Mutations in a nanobody designed against a bacterial isochorismatase-like domain-containing protein

The target, an isochorismatase-like domain-containing protein, had the sequence: MKPRINAKRAAVLVLDVQNDLVQITPRIKENRILENIAAVIAAARRRRVPVIHITASVRGDFLDIPRDNPLWDGLRKSRQLIFGTRGAAIHRKVRPLKNELVLNKTCVDPFLTTNLGQALQNHDVNAVILTGLWTNWVVEATARHASDMGYRVFIARECVASNTAENHEFAINHILPTICYVVGVKDVLSALR

The starting binder, a 124-residue nanobody, had the sequence: QVQLVESVGGLVQPGDSLRLSCAASGPDVKIAIMAWFRQVPGKEREFVSHISDEGNTKYADSVEGRFTISRDSAKRTVYLQMNTLAPEDTAAYYCAAMTEEELALHPFAQYDSWGQGTLVTVSS

Predicted structure:
Amino acid sequence: MKPRINAKRAAVLVLDVQNDLVQITPRIKENRILENIAAVIAAARRRRVPVIHITASVRGDFLDIPRDNPLWDGLRKSRQLIFGTRGAAIHRKVRPLKNELVLNKTCVDPFLTTNLGQALQNHDVNAVILTGLWTNWVVEATARHASDMGYRVFIARECVASNTAENHEFAINHILPTICYVVGVKDVLSALR
Amino acid sequence: QVQLVESVGGLVQPGDSLRLSCAASGPDVKIAIMAWFRQVPGKEREFVSHISDEGNTKYADSVEGRFTISRDSAKRTVYLQMNTLAPEDTAAYYCAAMTEEELALHPFAQYDSWGQGTLVTVSS
Repeated sequence: MKPRINAKRAAVLVLDVQNDLVQITPRIKENRILENIAAVIAAARRRRVPVIHITASVRGDFLDIPRDNPLWDGLRKSRQLIFGTRGAAIHRKVRPLKNELVLNKTCVDPFLTTNLGQALQNHDVNAVILTGLWTNWVVEATARHASDMGYRVFIARECVASNTAENHEFAINHILPTICYVVGVKDVLSALR
Repeated sequence: QVQLVESVGGLVQPGDSLRLSCAASGPDVKIAIMAWFRQVPGKEREFVSHISDEGNTKYADSVEGRFTISRDSAKRTVYLQMNTLAPEDTAAYYCAAMTEEELALHPFAQYDSWGQGTLVTVSS
């Protein structure tokens, strides 16, 4: 029996779908990831389900991220996701509407450095539909945190991708199904009708 | 390890064009990203452009519209077409690459494979 999504209590999270990350995500065009996310967003808008956009972007002087940390040292060297740059901008295929929240974080987990938790409460949300980049990073971190907080978590498998196929497959097949519902994009679209 | 060899650079006049190439050799591993950087003596190495295996490109603001990156996956080669060269483009140009495995370990573009560099001089 497939788990049901109650659209009246749901929100769609669009996680880190930014130009700098899209540009380095393997097979993102081949697997139509951006198109699938755009379809979920369009369905949510028609059903008046909240769409909340999350970005990761940091200061050009890097004062807002940790030192001596392999992940953040890598970001510093790459100079990707600098606030205000075209690279840090949300990709045009998933562009936010004026009435949709855009929350910027300086870490992997959006609950830690944004008002996401408060925004979900204010919209009376108890279920989250996760989309975005990357599966074993922000998607998994969000799923773990939201699950611990008691949210019903749904992941549209065709709406997530990672920096490698191996890491994506491990997260989507071995980690995420134990703490949330990994469903097809068609199941999400059906629930948002 | 992947080894990278840049083509010979050159001395050119302002307004000229020059095309650099960089070929990868070594183990038959999947190269996720190929890139160009440049360095003026006494300054830090700066990003010029990169291209993914699906052809997604990024350019530094200072070169966008003048430079074009491309790659030939069959030849494991990246190219940089540099048009409308100015004295400010004088630098040592370096090819860089990131394998799919390296991207898994360091998810931001942090290149471990580098060429030896080639000098491009645009006379003043």

The site on the target combined helical residues, including Asp20, Gln23, Ile24, Leu71 and Leu75, with loop residues, including Pro26, Arg27, Gln80, Trp134 and Asn163. The nanobody met it mainly through two loops, CDR2 and CDR3. Numbering ran sequentially along each chain, without an antibody scheme. All structures, and all judgments of whether a mutation helped, harmed or maintained binding, came from computation rather than experiment. Each candidate was built on and compared with the parent, the best design up to that point.

Arginine in place of Glu54, in CDR2, gave a far poorer predicted binder. The glutamate had hydrogen-bonded to the target backbone from Arg27 to Glu30 and rested against Arg27 and Lys29. The candidate could not be placed reliably on the target, perhaps because the mutation brought a positive charge beside those basic residues.

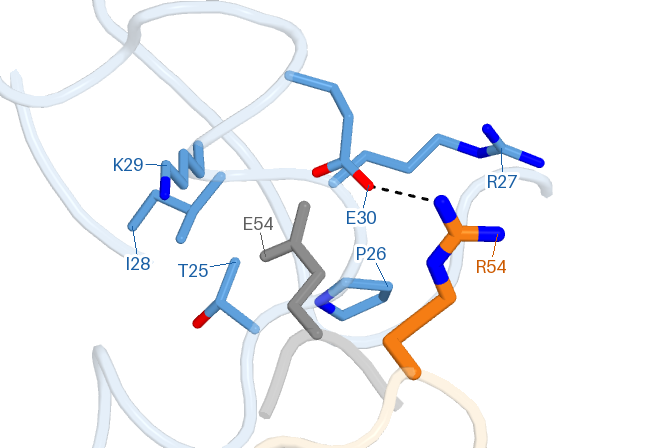
Arginine (orange) in place of binder Glu54 (gray), with target residues Thr25 to Glu30 in blue. These views use one predicted model apiece and draw its polar contacts as dashes; the text counts only contacts that most of the models share.

With asparagine in place of Phe108, in CDR3, the nanobody was a poorer predicted binder. The ring had lain against target Leu71, Gly74, Leu75 and Leu81. No dependable model of the complex emerged, but a small polar amide was presumably ill suited to this hydrophobic patch.

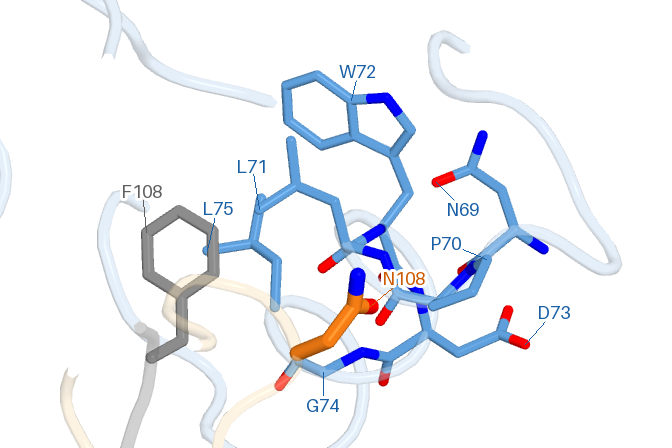
Asparagine in place of binder Phe108, overlaid on the parent's pose beside target Leu71, Gly74 and Leu75.

Threonine in place of Ser52, in CDR2, together with arginine in place of Leu105, in CDR3, made a better predicted binder, which became the parent. The serine had only grazed target Gln23, whereas threonine, with its extra methyl group, packed against target Ile24. Nearby, binder His50 and Asn56 gained hydrogen bonds to target Gln23, binder Glu54 shifted its packing from target Arg27 to Pro26, and binder Ile33 drew away from Ile24. Neither residue at position 105 made a lasting contact. This pointed toward the threonine, although neither mutation was tested alone.

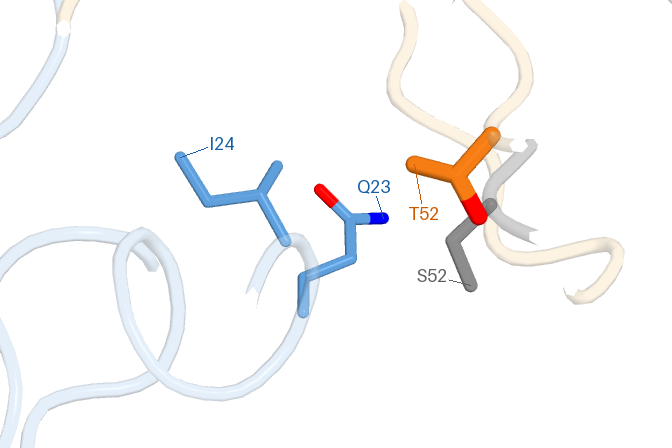
Threonine in place of binder Ser52, with target Gln23 and Ile24.

A candidate with glycine in place of His50 and tyrosine in place of Glu54, both in CDR2, was a much poorer predicted binder. It gave up the side chains that had hydrogen-bonded to target Gln23 and the Arg27 backbone, and its position on the target was uncertain. Either mutation, or both, could have been responsible.

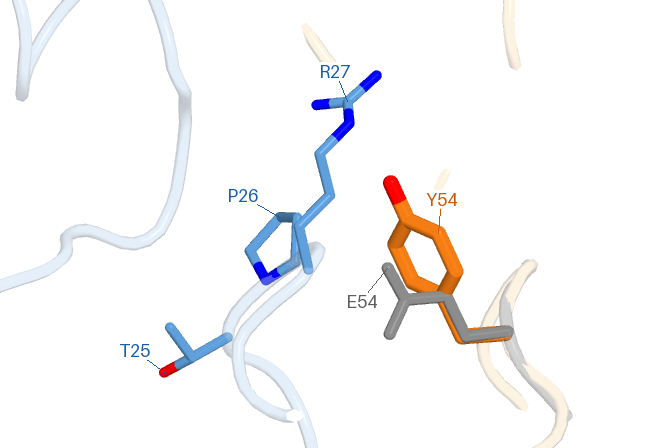
Tyrosine in place of binder Glu54, overlaid on the parent's pose beside target Thr25, Pro26 and Arg27.

Proline in place of Leu103 and methionine in place of Phe108, both in CDR3, produced a far poorer predicted binder. The Leu103 backbone had hydrogen-bonded to target Asn163, and Phe108 had covered the target's leucine patch. Proline may have distorted the loop, and flexible methionine may have fitted less well than the ring, but there was no trustworthy structure in which to check either idea.

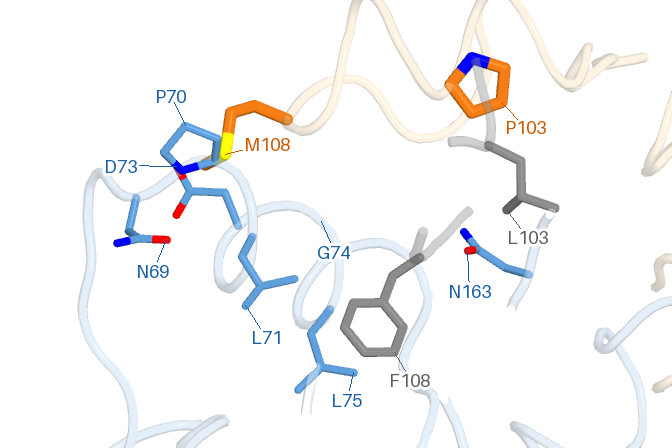
Proline in place of binder Leu103 and methionine in place of Phe108, overlaid on the parent's pose near target Leu71, Leu75 and Asn163.

Combining arginine in place of Ala104 with leucine in place of Phe108 yielded a poorer predicted binder. The CDR3 alanine had hardly reached the target, while arginine lay along target Thr164, Glu166 and Asn167 and formed a salt bridge with Glu166. The leucine kept target Leu71 and Leu75 and added Trp134 and a backbone hydrogen bond to Ser78, but lost Gly74 and Leu81. Losing the ring may have outweighed the new contacts, though the arginine could also have carried a cost.

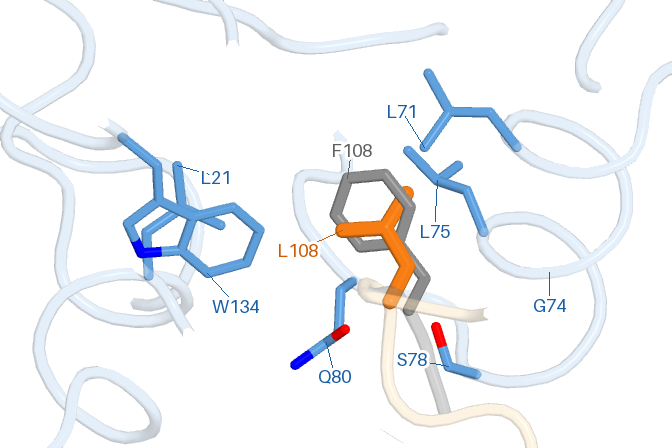
Leucine in place of binder Phe108, with target Leu71, Gly74, Leu75, Ser78 and Trp134.

Glutamine in place of Ala104 left the nanobody about as good a predicted binder as the parent, and it was not kept. The glutamine packed against target Thr164 and Asn167 and made hydrogen bonds to Glu166 and, through its backbone, Asn167. These polar contacts may only have repaid the cost of displacing water.

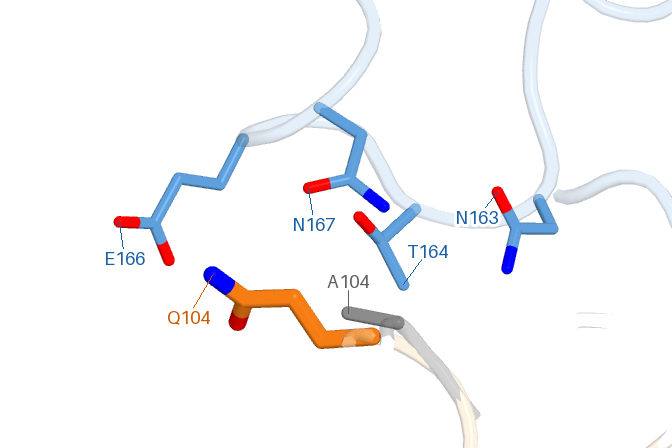
Glutamine in place of binder Ala104, with target Asn163, Thr164, Glu166 and Asn167.

The pairing of glycine in place of His50 with lysine in place of Ala104 was a poorer predicted binder. Lysine formed a salt bridge with target Glu166, but the hydrogen bonds from binder His50, Asn56 and Thr57 to target Gln23 disappeared. A loosened CDR2 was a plausible cause, although the two mutations were not separated.

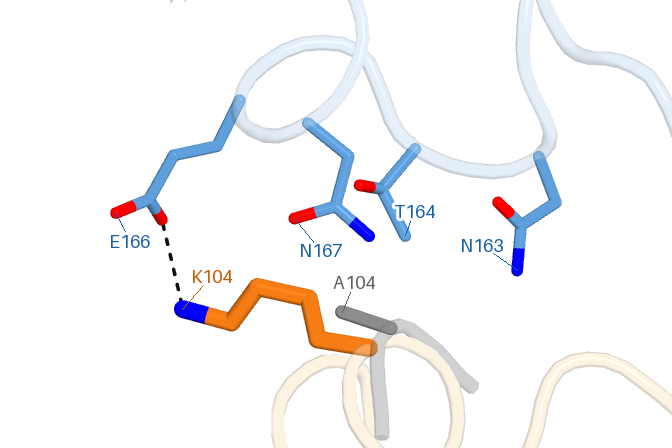
Lysine in place of binder Ala104, with target Asn163, Thr164, Glu166 and Asn167.

Glutamine in place of Glu54 resulted in a poorer predicted binder. It still touched target Pro26 but no longer hydrogen-bonded to the Arg27 backbone. Because the two side chains are nearly the same size, the result suggested that the carboxylate itself mattered, in keeping with the arginine and tyrosine candidates at this position.

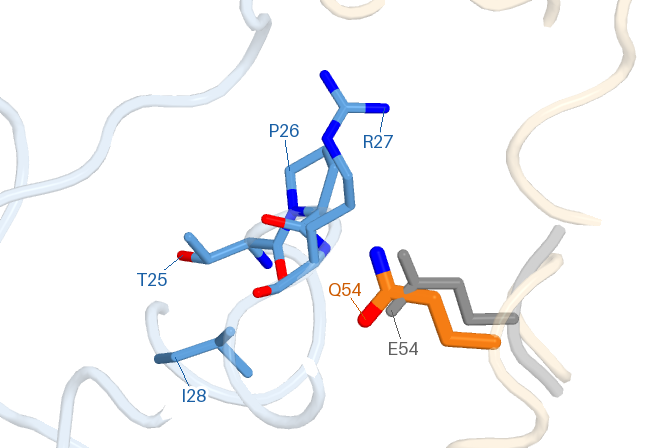
Glutamine in place of binder Glu54, with target Thr25 to Ile28.

With leucine in place of Ala109, in CDR3, the candidate was a far better predicted binder and became the parent. The alanine had rested on target Ser78. Leucine instead packed against target Gln80 and made a backbone hydrogen bond to it, while binder Gln110 lost its bond to the target Pro70 backbone. The larger aliphatic side chain probably seated the loop more snugly.

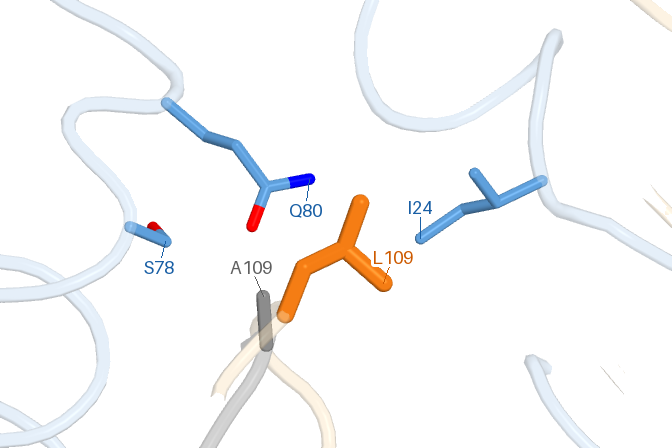
Leucine in place of binder Ala109, with target Ile24, Ser78 and Gln80.

Tyrosine in place of the new Leu109 made a much poorer predicted binder. It touched target Ile24, Ser78 and Gln80 and hydrogen-bonded to Gln80, though the bond from the binder backbone was gone. The contacts did not readily explain so large a drop; the rigid ring may have been too bulky for a space that suited leucine.

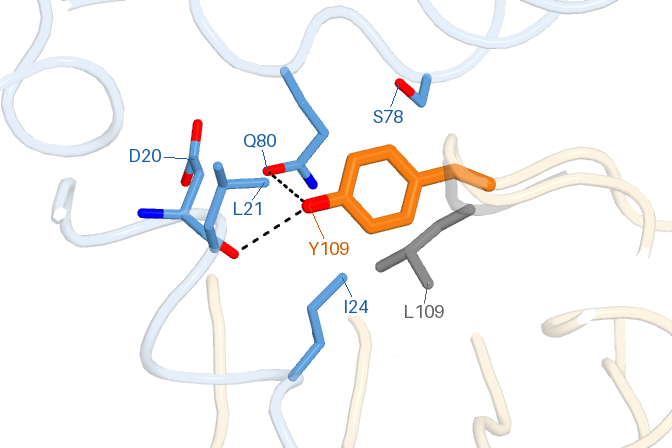
Tyrosine in place of binder Leu109, with target Asp20, Leu21, Ile24, Ser78 and Gln80.

Phenylalanine in place of Leu103 gave a better predicted binder and was carried forward. The backbone hydrogen bond to target Asn163 remained, and the ring added packing against target Ile24, Trp134 and Asn163. It apparently reached nonpolar surface that leucine had left uncovered.

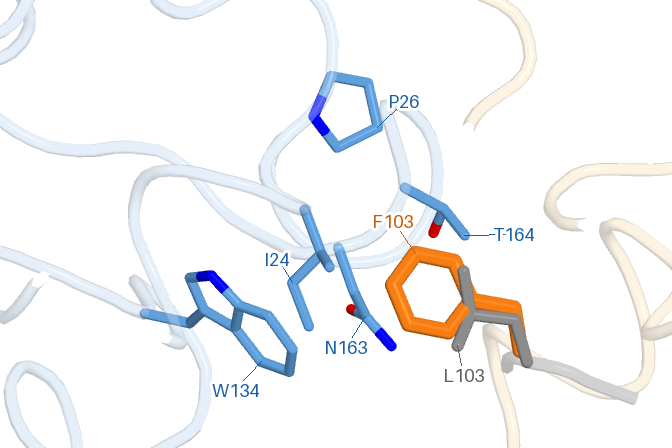
Phenylalanine in place of binder Leu103, with target Ile24, Pro26, Trp134 and Asn163.

Arginine in place of His106, in CDR3, made neither a better nor a poorer predicted binder, and the parent was retained. Both side chains merely brushed target Asn163, so there was probably little to gain or lose.

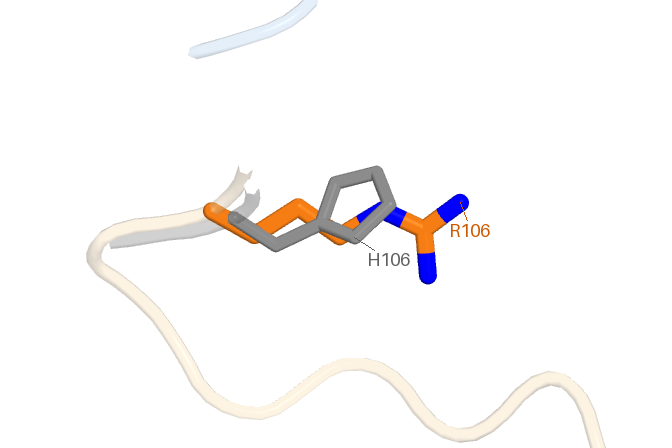
Arginine in place of binder His106, with no target residue near enough to be drawn.

The candidate carrying isoleucine in place of Met98, early in CDR3, was about level with the parent as a predicted binder and was set aside. Neither hydrophobic residue engaged the target consistently.

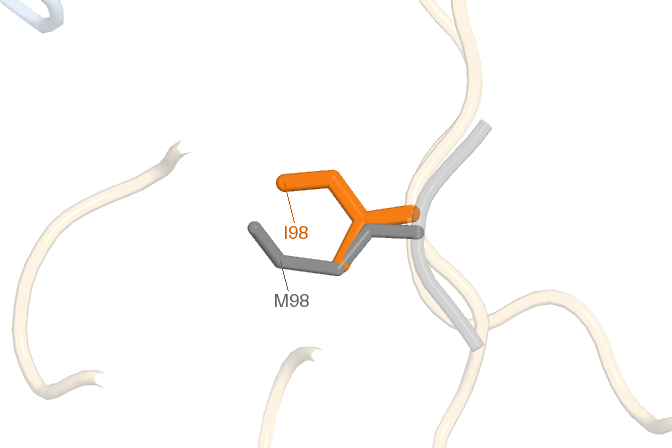
Isoleucine in place of binder Met98, with no target residue within drawing range.

Tyrosine in place of Lys58, in CDR2, left a far poorer predicted binder. Packing against target Gln23 survived, but the salt bridge to target Asp20 was lost, as were the hydrogen bonds from binder His50 and Asn56 to Gln23. The charge pair seemed to help hold the surrounding polar network in position.

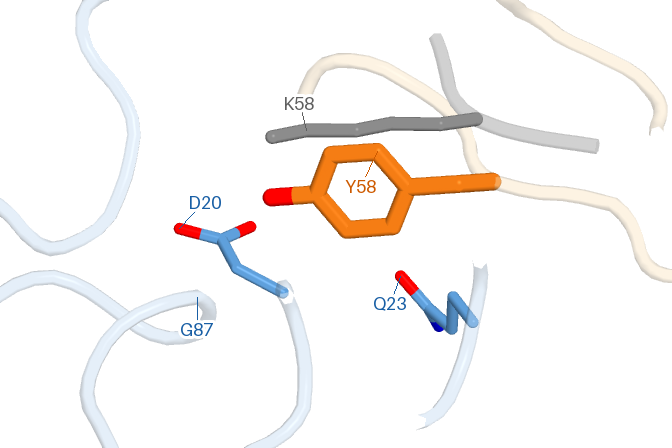
Tyrosine in place of binder Lys58, with target Asp20, Gln23 and Gly87.

With tyrosine in place of both Thr52 and Ala104, the nanobody was a much poorer predicted binder. Binder position 52 moved its contact from target Ile24 to Pro26, and position 104 exchanged a backbone hydrogen bond to target Asn167, present in this parent, for packing against Thr164. One or both rings may have crowded a space previously held by a small residue.

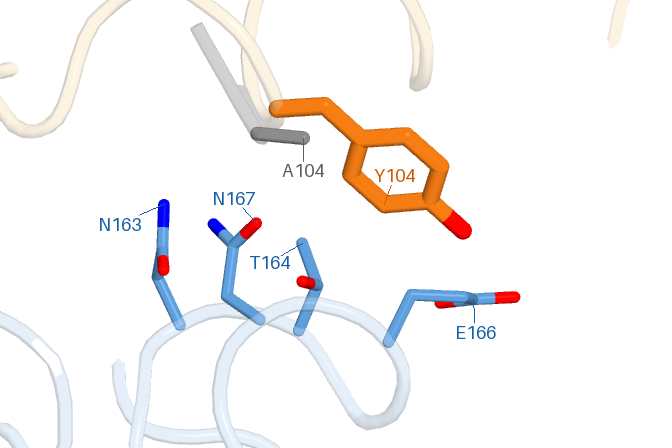
Tyrosine in place of binder Ala104, with target Asn163, Thr164, Glu166 and Asn167.

Glycine in place of Glu100, in CDR3, yielded a comparable predicted binder and was not adopted. The glutamate had only skimmed target Thr164, and glycine made no persistent contact. New contacts from binder Phe103 to target Pro26 and from the binder Ala104 backbone to target Asn163 brought no evident benefit.

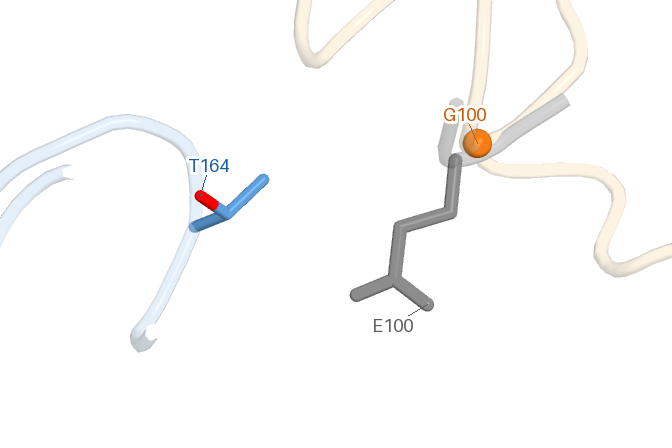
Glycine in place of binder Glu100, with target Thr164.

Glutamine in place of both Ile33, in CDR1, and His106 produced a poorer predicted binder. Position 33 stayed in marginal contact with target Ile24, while position 106 traded its light touch on target Asn163 for a hydrogen bond to the Pro70 backbone. These contacts did not account for the decline.

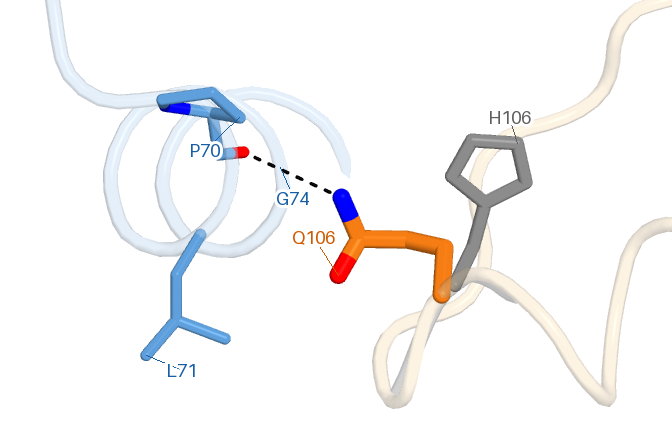
Glutamine in place of binder His106, with target Pro70, Leu71 and Gly74.

The best design overall carried threonine in place of Ser52, phenylalanine in place of Leu103, arginine in place of Leu105 and leucine in place of Ala109. It was a far better predicted binder than the starting nanobody, and its interface was modelled with confidence.

Its sequence was: QVQLVESVGGLVQPGDSLRLSCAASGPDVKIAIMAWFRQVPGKEREFVSHITDEGNTKYADSVEGRFTISRDSAKRTVYLQMNTLAPEDTAAYYCAAMTEEEFARHPFLQYDSWGQGTLVTVSS

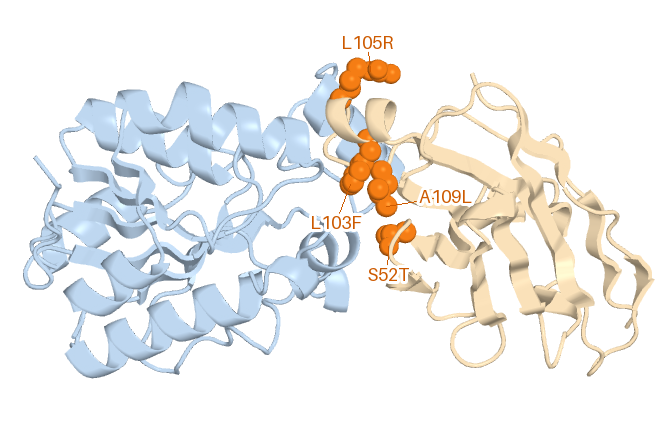
The whole final complex, with the target in pale blue, the binder in pale orange and the side chains that differ from the start as orange spheres.

Taken together, the predictions favored a largely polar CDR2 and a hydrophobic face on CDR3. In CDR2, they favored a positive charge at 58 opposite target Asp20 and a carboxylate at 54 against the target Arg27 backbone. Less directly, they supported histidine at 50 beside target Gln23 and compact threonine at 52 on target Ile24. In CDR3, they favored phenylalanine at 103 against target Ile24 and Trp134, phenylalanine at 108 on the target's leucine patch, and leucine, rather than alanine or tyrosine, at 109 by target Gln80. Binder Asn56, Pro107 and Gln110, and the salt bridge from framework Glu64 to target Arg86, also belonged to the interface but were never varied. The predictions argued against removing the charges at binder positions 54 and 58 or the ring at 108, and showed no gain from extra polar contacts at 104 or from the mutations tried at the peripheral positions 98, 100 and 106.